# Sequential point edits in a nanobody against a Nostoc transcriptional regulator

## Target, starting design and binding site

The target was a transcriptional regulator from Nostoc; the sequence used may represent only one domain of it.

Target sequence: MLEKSRRIPIQRMVKYIDLSKFWTEESDLSIETAHEKTGLNRRTLSSAKKGLLDRCQIDTLFKLKDLASDLAGREVSFDEIFKDDQA

The binder was a nanobody, a single antibody domain that contacts its target mainly through three loops, CDR1 to CDR3.

Starting nanobody sequence: QVQLQESGGGLVQAGGSLRLSCAASGSTSSIDIVGWYRQAPGKQRELVAVIGGDSIEYADSVKGRFTISRDNAKNTVYLQMDSLRPEDTAVYYCNAIALRFGIFLYWGQGTQVTVSS

The two are predicted to dock like this:
């Protein structure tokens, strides 16, 4: 049965916060430098770099989005730093 | 399941004001981060404003003209848009992020804002 598309809620369940498409092996940014810039603990940064961070506080997510924006050289939205459960 | 419903869009003359609302309903826990995005024809969707925790951020193009605010009791986020310009014409989308019990993203259907010169 067809429903009107404007009334269908769009929900995306994700599993990880994932900076890996912005923070690659070719990036000139170490975990230590990222720690110095953001104040985030090294484990959180490492997990985000690997695309395996599965939880964080609100403040942390804002800082990770800002870091992704710096790496991309443009404003990165929150939906660009998530990895779906299907990965 | 969470539904986001935008309202408050419409046609307005340049220099005018509109207030958009994003009301959340459904069976989900509290929403942690709400953002407004916009997409003009032929352009990529861009972040306009976002609120979460103690943080508020705006795109440079709207700073000083737009104000995001939140009423937690009503699960509603507002975008007050003042000094509107024709380049603000777009479909405005609400986006919500829940972080408490896993990571969930929700999008509304969008509301059209048209600013005539």
């Amino acid at each position: 049965m067809l429903e009107k598309s404007r009334r269908i809620p769009i929900q995306r369940m994700v599993k990880y916060i994932d900076l890996s498409k912005f923070w690659t092996e070719e990036s000139d940014l170490s975990i230590e430098t990222a720690h110095e810039k953001t104040g985030l603990n090294r484990r959180t940064l490492s997990s985000a770099k690997k695309g395996l961070l599965d939880r964080c506080q609100i403040d942390t997510l804002f800082k990770l989005k800002d870091l992704a924006s710096d790496l991309a050289g443009r404003e990165v939205s929150f939906d660009e730093i998530f990895k779906d459960d299907q990965a | 399941q969470v539904q986001l419903q935008e309202s408050g869009g419409g046609l307005v003359q340049a220099g005018g004001s509109l207030r958009l609302s994003c009301a959340a309903s459904g069976s989900t826990s509290s929403i942690d981060i709400v953002g407004w995005y916009r997409q003009a024809p032929g352009k990529q969707r861009e972040l306009v404003a976002v609120i979460g925790g103690d943080s508020i951020e705006y795109a440079d193009s709207v700073k000083g003209r737009f104000t995001i605010s939140r009423d937690n009791a009503k699960n509603t986020v507002y975008l007050q848009m003042d000094s509107l310009r024709p380049e603000d014409t777009a479909v405005y989308y609400c986006n919500a992020i829940a972080l408490r019990f896993g990571i969930f993203l929700y999008w509304g259907q969008g509301t059209q804002v048209t600013v005539s010169s």

Numbering is sequential along each chain and does not follow an antibody scheme. Structures and outcomes alike are computed: no measured affinity supports any binding statement here, and each should be read as a prediction.

In the starting model, CDR3 ran beside a target strand, residues 10 to 14. Binder residues I103, L105 and W107 formed backbone-to-backbone hydrogen bonds with target V14, R12 and I10, respectively. The side chains of I97, I103 and L105 reached target F82, and I97 also met F78. L99 lay against I58 and L61 on a target helix, joined there by D32 and I33 of CDR1. From CDR2, V50, S55 and E57 all touched target F62. E57 also formed a salt bridge with K65 but sat close to D66, which carries the same negative charge. In the framework, R45 formed a salt bridge with target D79.

Each mutant below carried one new edit and was compared with the reference, meaning the best design so far. The starting design was the first reference.

## L105T

On this prediction, L105T would make binding much weaker, so the reference was unchanged. L105 is a CDR3 residue whose backbone bonded to target R12 and whose side chain touched D79 and F82. No trustworthy placement of the mutant on the target was obtained, so its contacts cannot be compared. Threonine is smaller and more polar than leucine, and probably suits the greasy surface of F82 less well.

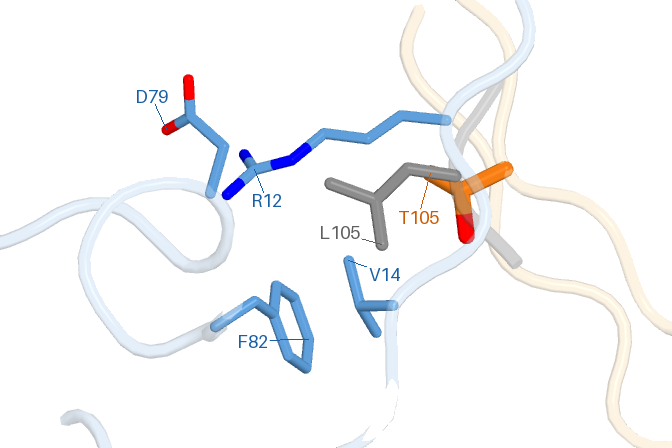
Close-up of L105T laid onto the earlier design's pose, with the old side chain in gray, the new one in orange and target residues R12, V14, D79 and F82 in blue. Throughout, dashed lines are the polar contacts of just the one model drawn; only those that persist from model to model count as bonds in the text.

## S55A

The S55A mutant was examined next, and the predicted call was essentially no effect on binding; the reference stayed as it was. S55, in CDR2, rested against target F62, and A55 did the same. The edit removed a hydroxyl that had no listed hydrogen bond to the target, which may be why its loss cost nothing.

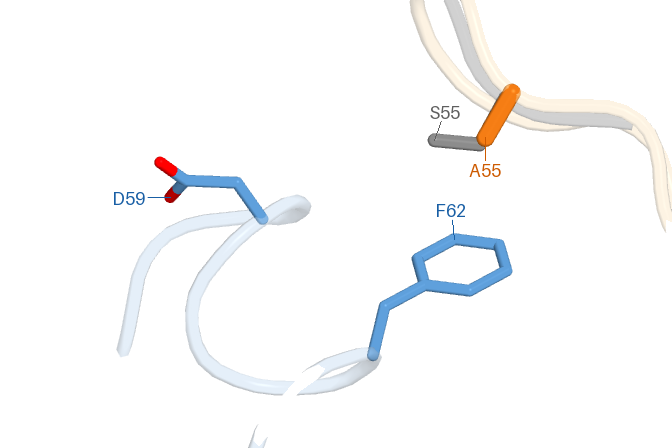
Close-up of S55A, with target residues D59 and F62.

## L99F

In silico, the L99F mutant's affinity declined relative to the reference, which was kept. L99, in CDR3, sat against target I58 and L61, and F99 still reached both. Elsewhere, binder L47 gained contact with target E75, while I103 lost contact with Y16. The phenylalanine was greasy enough for this site, so its larger ring may have been the difficulty.

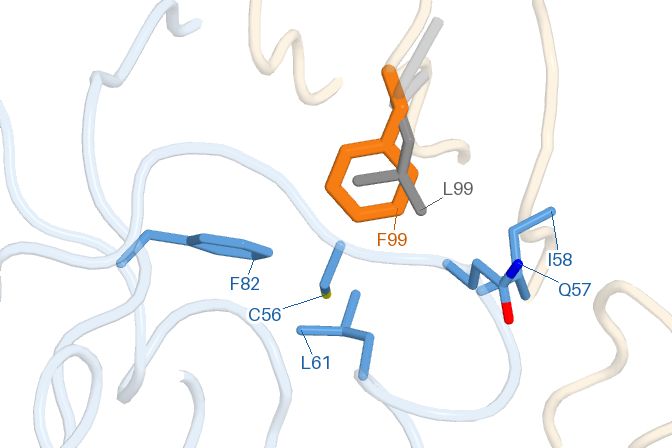
Close-up of L99F, with target residues C56, Q57, I58, L61 and F82.

## Y106F

In the model, the Y106F mutant looked like neither a better nor a worse binder than the reference, and the edit was not carried forward. Y106, near the end of CDR3, lay against target Q11, and F106 kept that contact. The two side chains differ only by a hydroxyl, which apparently contributed little here; the aromatic ring was common to both.

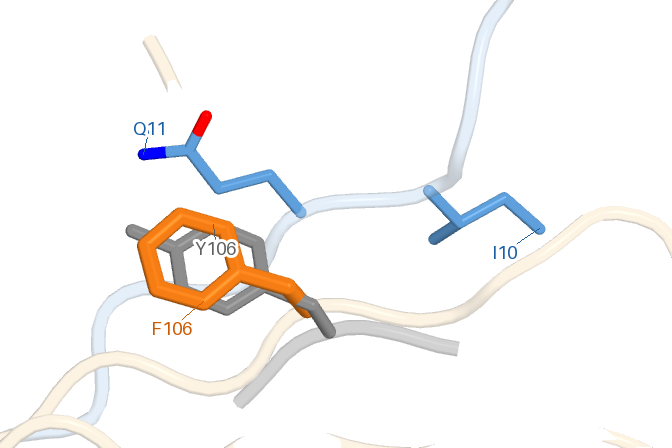
Close-up of Y106F, with target residues I10 and Q11.

## L99Y

On this prediction, L99Y would make binding much weaker, and the reference did not change. This edit returned to the CDR3 position facing target I58 and L61. The mutant gave no dependable pose, so its new contacts are unknown. Tyrosine is both bulkier and more polar than leucine, and either property could count against it beside two greasy residues.

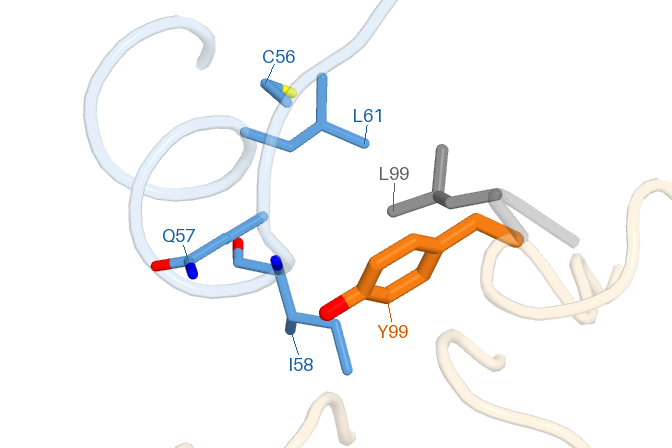
Close-up of L99Y laid onto the earlier design's pose, with target residues C56, Q57, I58 and L61.

## I97L

I97L was the next edit examined, and the predicted call was reduced binding; the reference was retained. I97, in CDR3, touched target F78 and F82, and L97 touched the same pair. The differences lay further along the loop. I103 lost both its backbone hydrogen bond with V14 and its side-chain contact there, and L105 lost its backbone bond with R12. New contacts with K15 (from I103 and L105) and D54 (from I103) appeared instead. Isoleucine and leucine are equally greasy and similar in size, so the lost backbone bonds seem a likelier cause than the local contact.

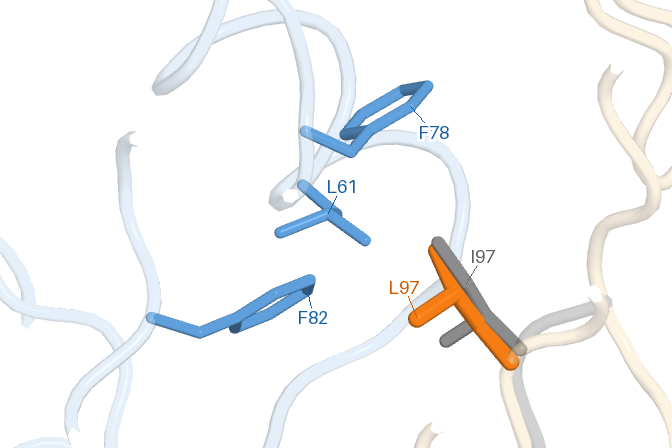
Close-up of I97L, with target residues L61, F78 and F82.

## S55I

In silico, the S55I mutant's affinity improved over the reference, and the edit was carried forward. S55 had touched only target F62; I55 touched F62 and also the neighboring D59. A larger, greasier side chain probably makes more of the exposed aromatic ring, whereas the small alanine tried earlier had added nothing.

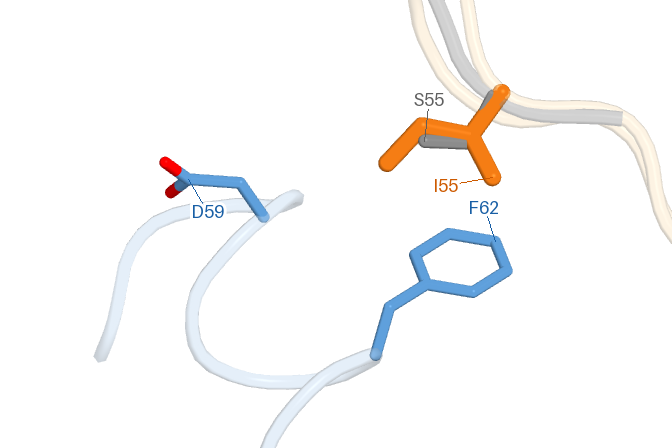
Close-up of S55I, with target residues D59 and F62.

## A59G

With I55 now in the reference, the A59G mutant looked in the model like neither a better nor a worse binder, and the reference stood. A59, late in CDR2, had no steady contact with the target, and G59 made only marginal contact with E75. Nearby, the backbone of D60 gained a hydrogen bond to E75, and I33 gained contact with F78. These additions did not translate into a predicted gain, and the contacts do not show why.

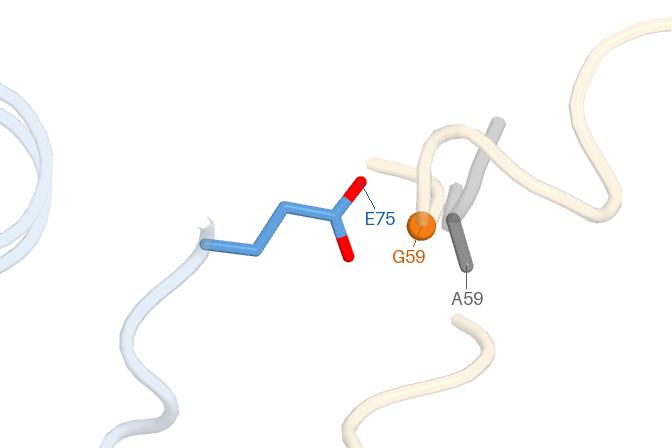
Close-up of A59G, with target residue E75.

## G53E

On this prediction, G53E would make binding much weaker, so the reference was kept. G53, in CDR2, had only grazed target I58. E53 had no steady contact of its own, and I55 lost its contact with D59. Glutamate brings size and negative charge to a spot beside a greasy residue, with no positively charged partner in the listed contacts, which may explain the decline.

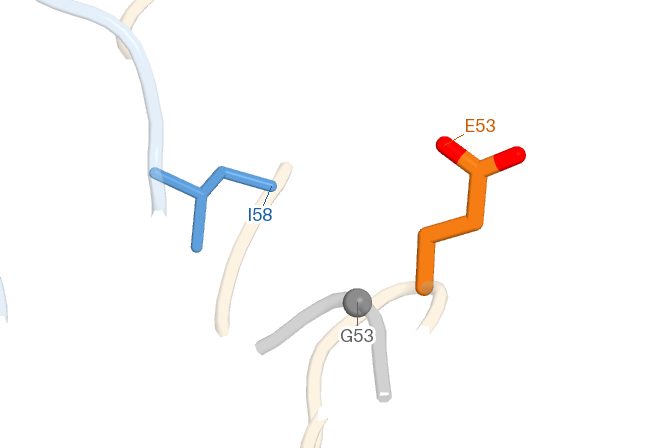
Close-up of G53E, with target residue I58.

## I55W

The I55W mutant followed, and the predicted call was strongly reduced binding; I55 remained in the reference. W55 still met both D59 and F62. Two contacts disappeared elsewhere: D32 with I58, and Y106 with Q11. Tryptophan is much larger than isoleucine, so its bulk may have disturbed the surrounding fit even though the local contacts survived.

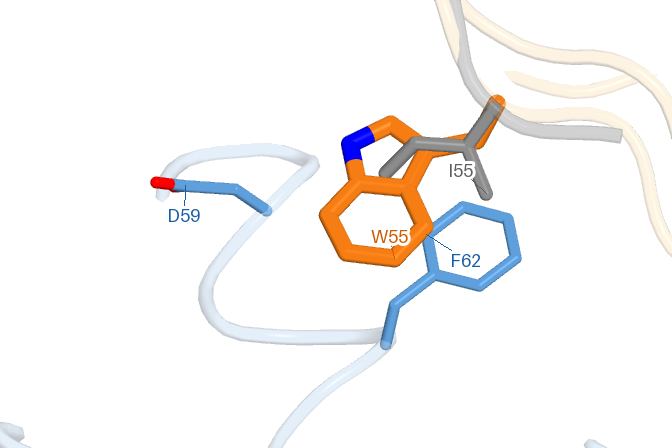
Close-up of I55W, with target residues D59 and F62.

## L99F with I55 in place

In silico, the affinity of the L99F mutant, now built on the I55 reference, declined by a large margin, and L99 was kept. F99 again touched target I58 and L61, as L99 had, and I33 gained contact with F78. As before, the contact list looked healthy while the prediction was poor. Excess size at this position remains a reasonable inference, though the contacts do not demonstrate it.

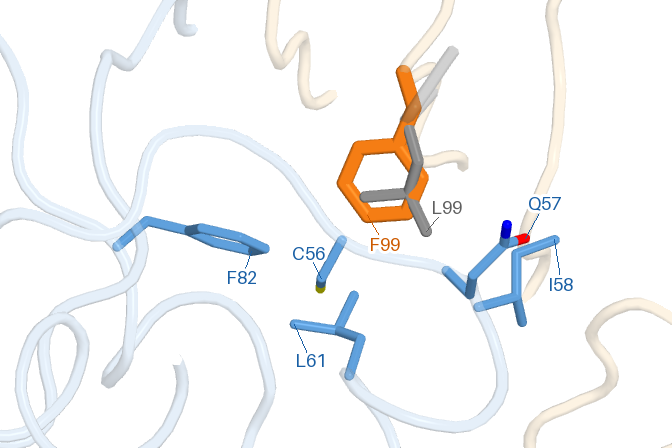
Close-up of L99F on the I55 background, with target residues C56, Q57, I58, L61 and F82.

## I103N

In the model, the I103N mutant looked like a worse binder than the reference, which was unchanged. In this reference, I103 of CDR3 lay against target I17 and F82. N103 kept F82, gave up I17 and touched V14, to which it also formed a backbone-to-backbone hydrogen bond. Its side chain hydrogen-bonded to the backbone of K15 and D54. Even so, the added polar contacts did not compensate, perhaps because asparagine is a poor substitute for a greasy side chain beside I17 and F82.

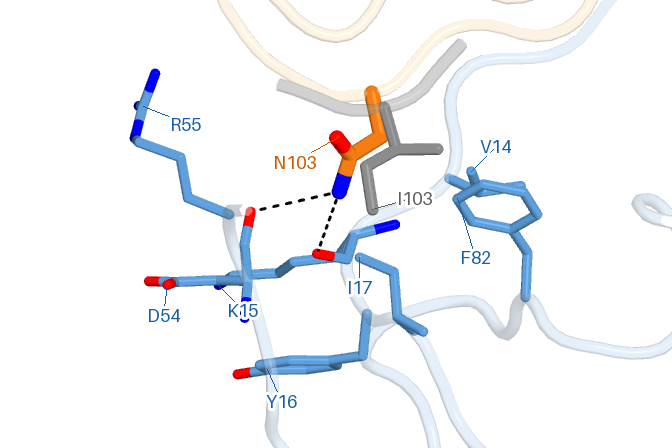
Close-up of I103N, with target residues V14, K15, Y16, I17, D54, R55 and F82.

## V50F

On this prediction, V50F would make binding much weaker, and the reference stayed in place. V50, in CDR2, touched target F62 and F78. F50 kept F78 but lost F62, and I55 lost its contact with D59. The larger aromatic side chain probably did not fit in the space that valine had filled.

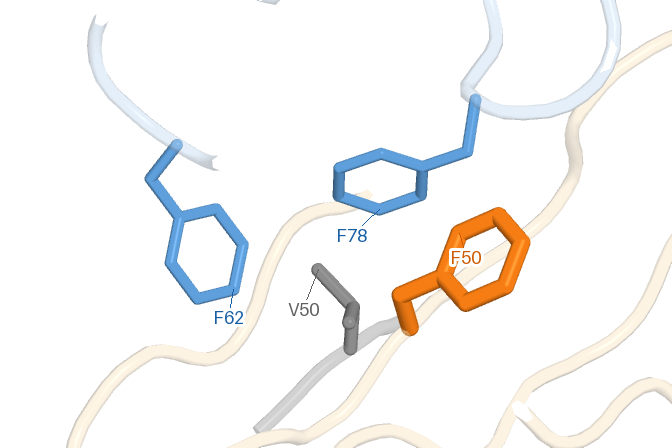
Close-up of V50F, with target residues F62 and F78.

## E57Q

E57Q was examined next, and the predicted call was enhanced binding; the edit joined I55 in the reference. E57, in CDR2, had touched F62 and paired with K65, but its negative charge sat near that of D66. Q57 kept the contact with F62 and hydrogen-bonded to both K65 and D66. Glutamine is neutral, so the likely benefit is relief from the repulsion at D66, at the price of the salt bridge with K65.

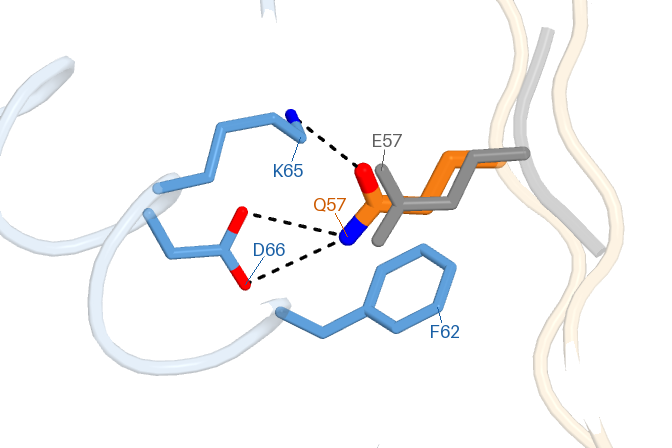
Close-up of E57Q, with target residues F62, K65 and D66.

## I51V

In silico, the I51V mutant's affinity was on par with the reference, and the edit was not adopted. I51, in CDR2, had no steady contact with the target, and V51 only brushed F62. Elsewhere, Q1 gained a hydrogen bond to Q11, and L47 gained contact with K65. Trading one greasy side chain for a slightly smaller one away from the main contacts would be expected to matter little.

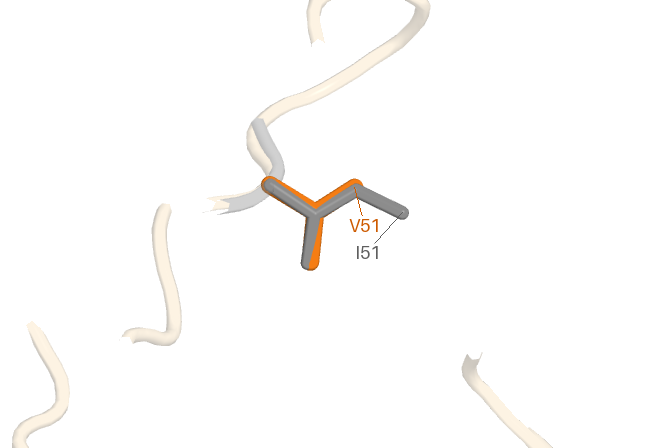
Close-up of I51V, where no target residue is close enough to be drawn.

## L105V

In the model, the L105V mutant looked like a better binder than the reference, and the edit was carried forward with I55 and Q57. L105 had bonded through its backbone to R12 and touched V14 and F82. V105 kept the backbone bond and F82 but lost V14, so the contacts do not explain the gain. Valine is smaller than leucine yet still greasy, which may suit this spot. Threonine, close to valine in size but polar, had fared very differently in the starting design.

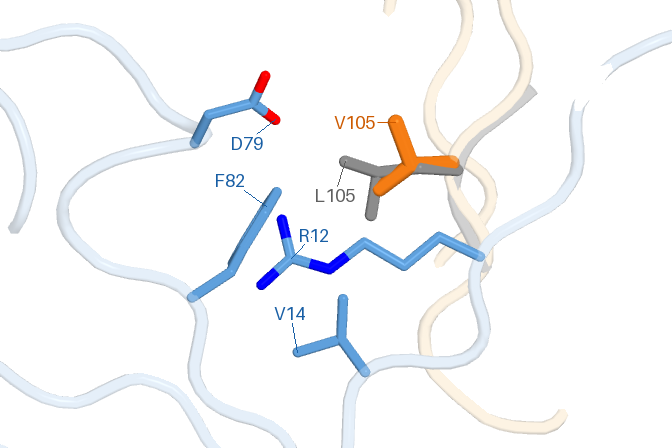
Close-up of L105V, with target residues R12, V14, D79 and F82.

## D32L

On this prediction, D32L would make binding much weaker, so the reference was retained. D32, in CDR1, lay against target I58. L32 made only slight contact with it, and the neighboring L99 lost both I58 and L61, while I33 gained F78. A greasy side chain might have been expected to suit I58. The loss of L99's contacts fits the poor prediction, but why aspartate is preferred is not clear from the contacts.

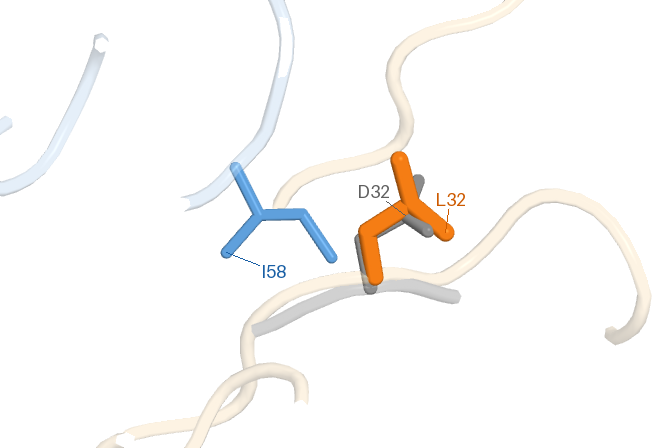
Close-up of D32L, with target residue I58.

## L99F with I55, Q57 and V105 in place

L99F was examined once more, on the newest reference, and the predicted call was strongly reduced binding; L99 stayed. F99 touched I58 and L61 and added Q57, all on the target, but the salt bridge between binder R45 and target D79 was lost. The larger ring again gained contact without predicted benefit, consistent with a site that has room for leucine but not for an aromatic side chain.

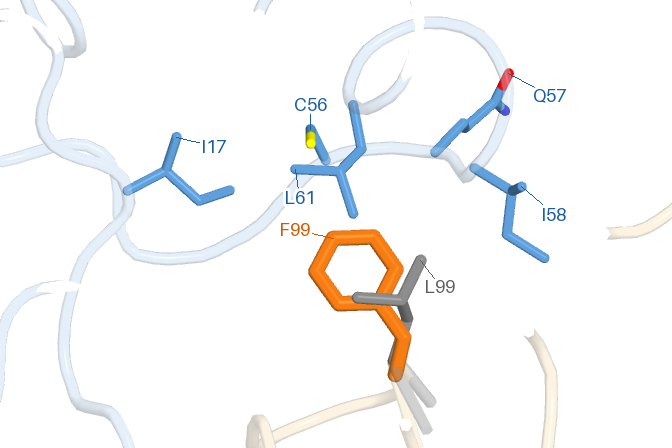
Close-up of L99F on the I55, Q57 and V105 background, with target residues I17, C56, Q57, I58 and L61.

## The overall best design

The best design overall was the last reference, which differs from the start by S55I, E57Q and L105V. Its predicted binding was far stronger than that of the starting design, and its modelled interface was confident.

Final nanobody sequence: QVQLQESGGGLVQAGGSLRLSCAASGSTSSIDIVGWYRQAPGKQRELVAVIGGDIIQYADSVKGRFTISRDNAKNTVYLQMDSLRPEDTAVYYCNAIALRFGIFVYWGQGTQVTVSS

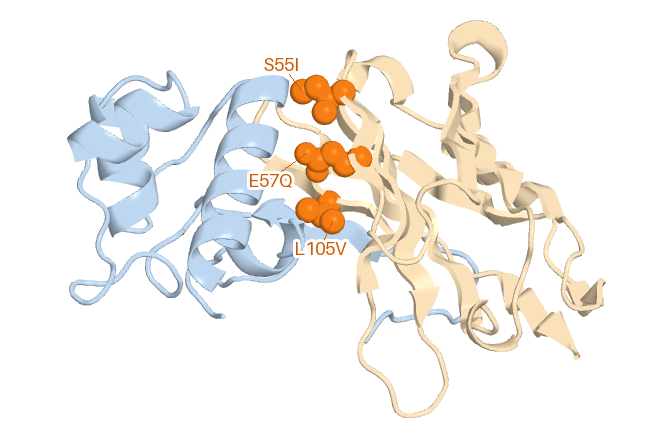
The whole final complex, with the target in pale blue, the binder in pale orange and the side chains that differ from the start as orange spheres.

## What this target wants from a binder

The predictions favor a nanobody whose CDR3 runs beside target residues 10 to 14, with backbone hydrogen bonds from positions 103, 105 and 107 to V14, R12 and I10. Around that core, they favor greasy side chains of limited size. Position 99 should stay leucine against I58 and L61: phenylalanine was unfavorable in three backgrounds, and tyrosine in one. Position 97 favored isoleucine over leucine, and position 103 isoleucine over asparagine. Position 105 favored valine over leucine, while threonine did badly, although valine and threonine were tested in different backgrounds.

In CDR2, target F62 rewards a medium-sized greasy residue at position 55. Isoleucine was favored over serine, alanine was no better than serine, and tryptophan was too much of a change. Position 50 favored valine over phenylalanine. Position 57, between K65 and D66, favored neutral glutamine over glutamate. Glycine at 53 and aspartate at 32 are best left alone on present evidence, though only one replacement was tried at each. Positions 51, 59 and 106 tolerated the mild edits tried there.

The main things to avoid are oversized side chains in CDR2 and at position 99, polar replacements at the greasy CDR3 positions 103 and 105, and negative charge near D66. Contact lists alone are a weak guide: several mutants kept or gained contacts and were still predicted to bind less well.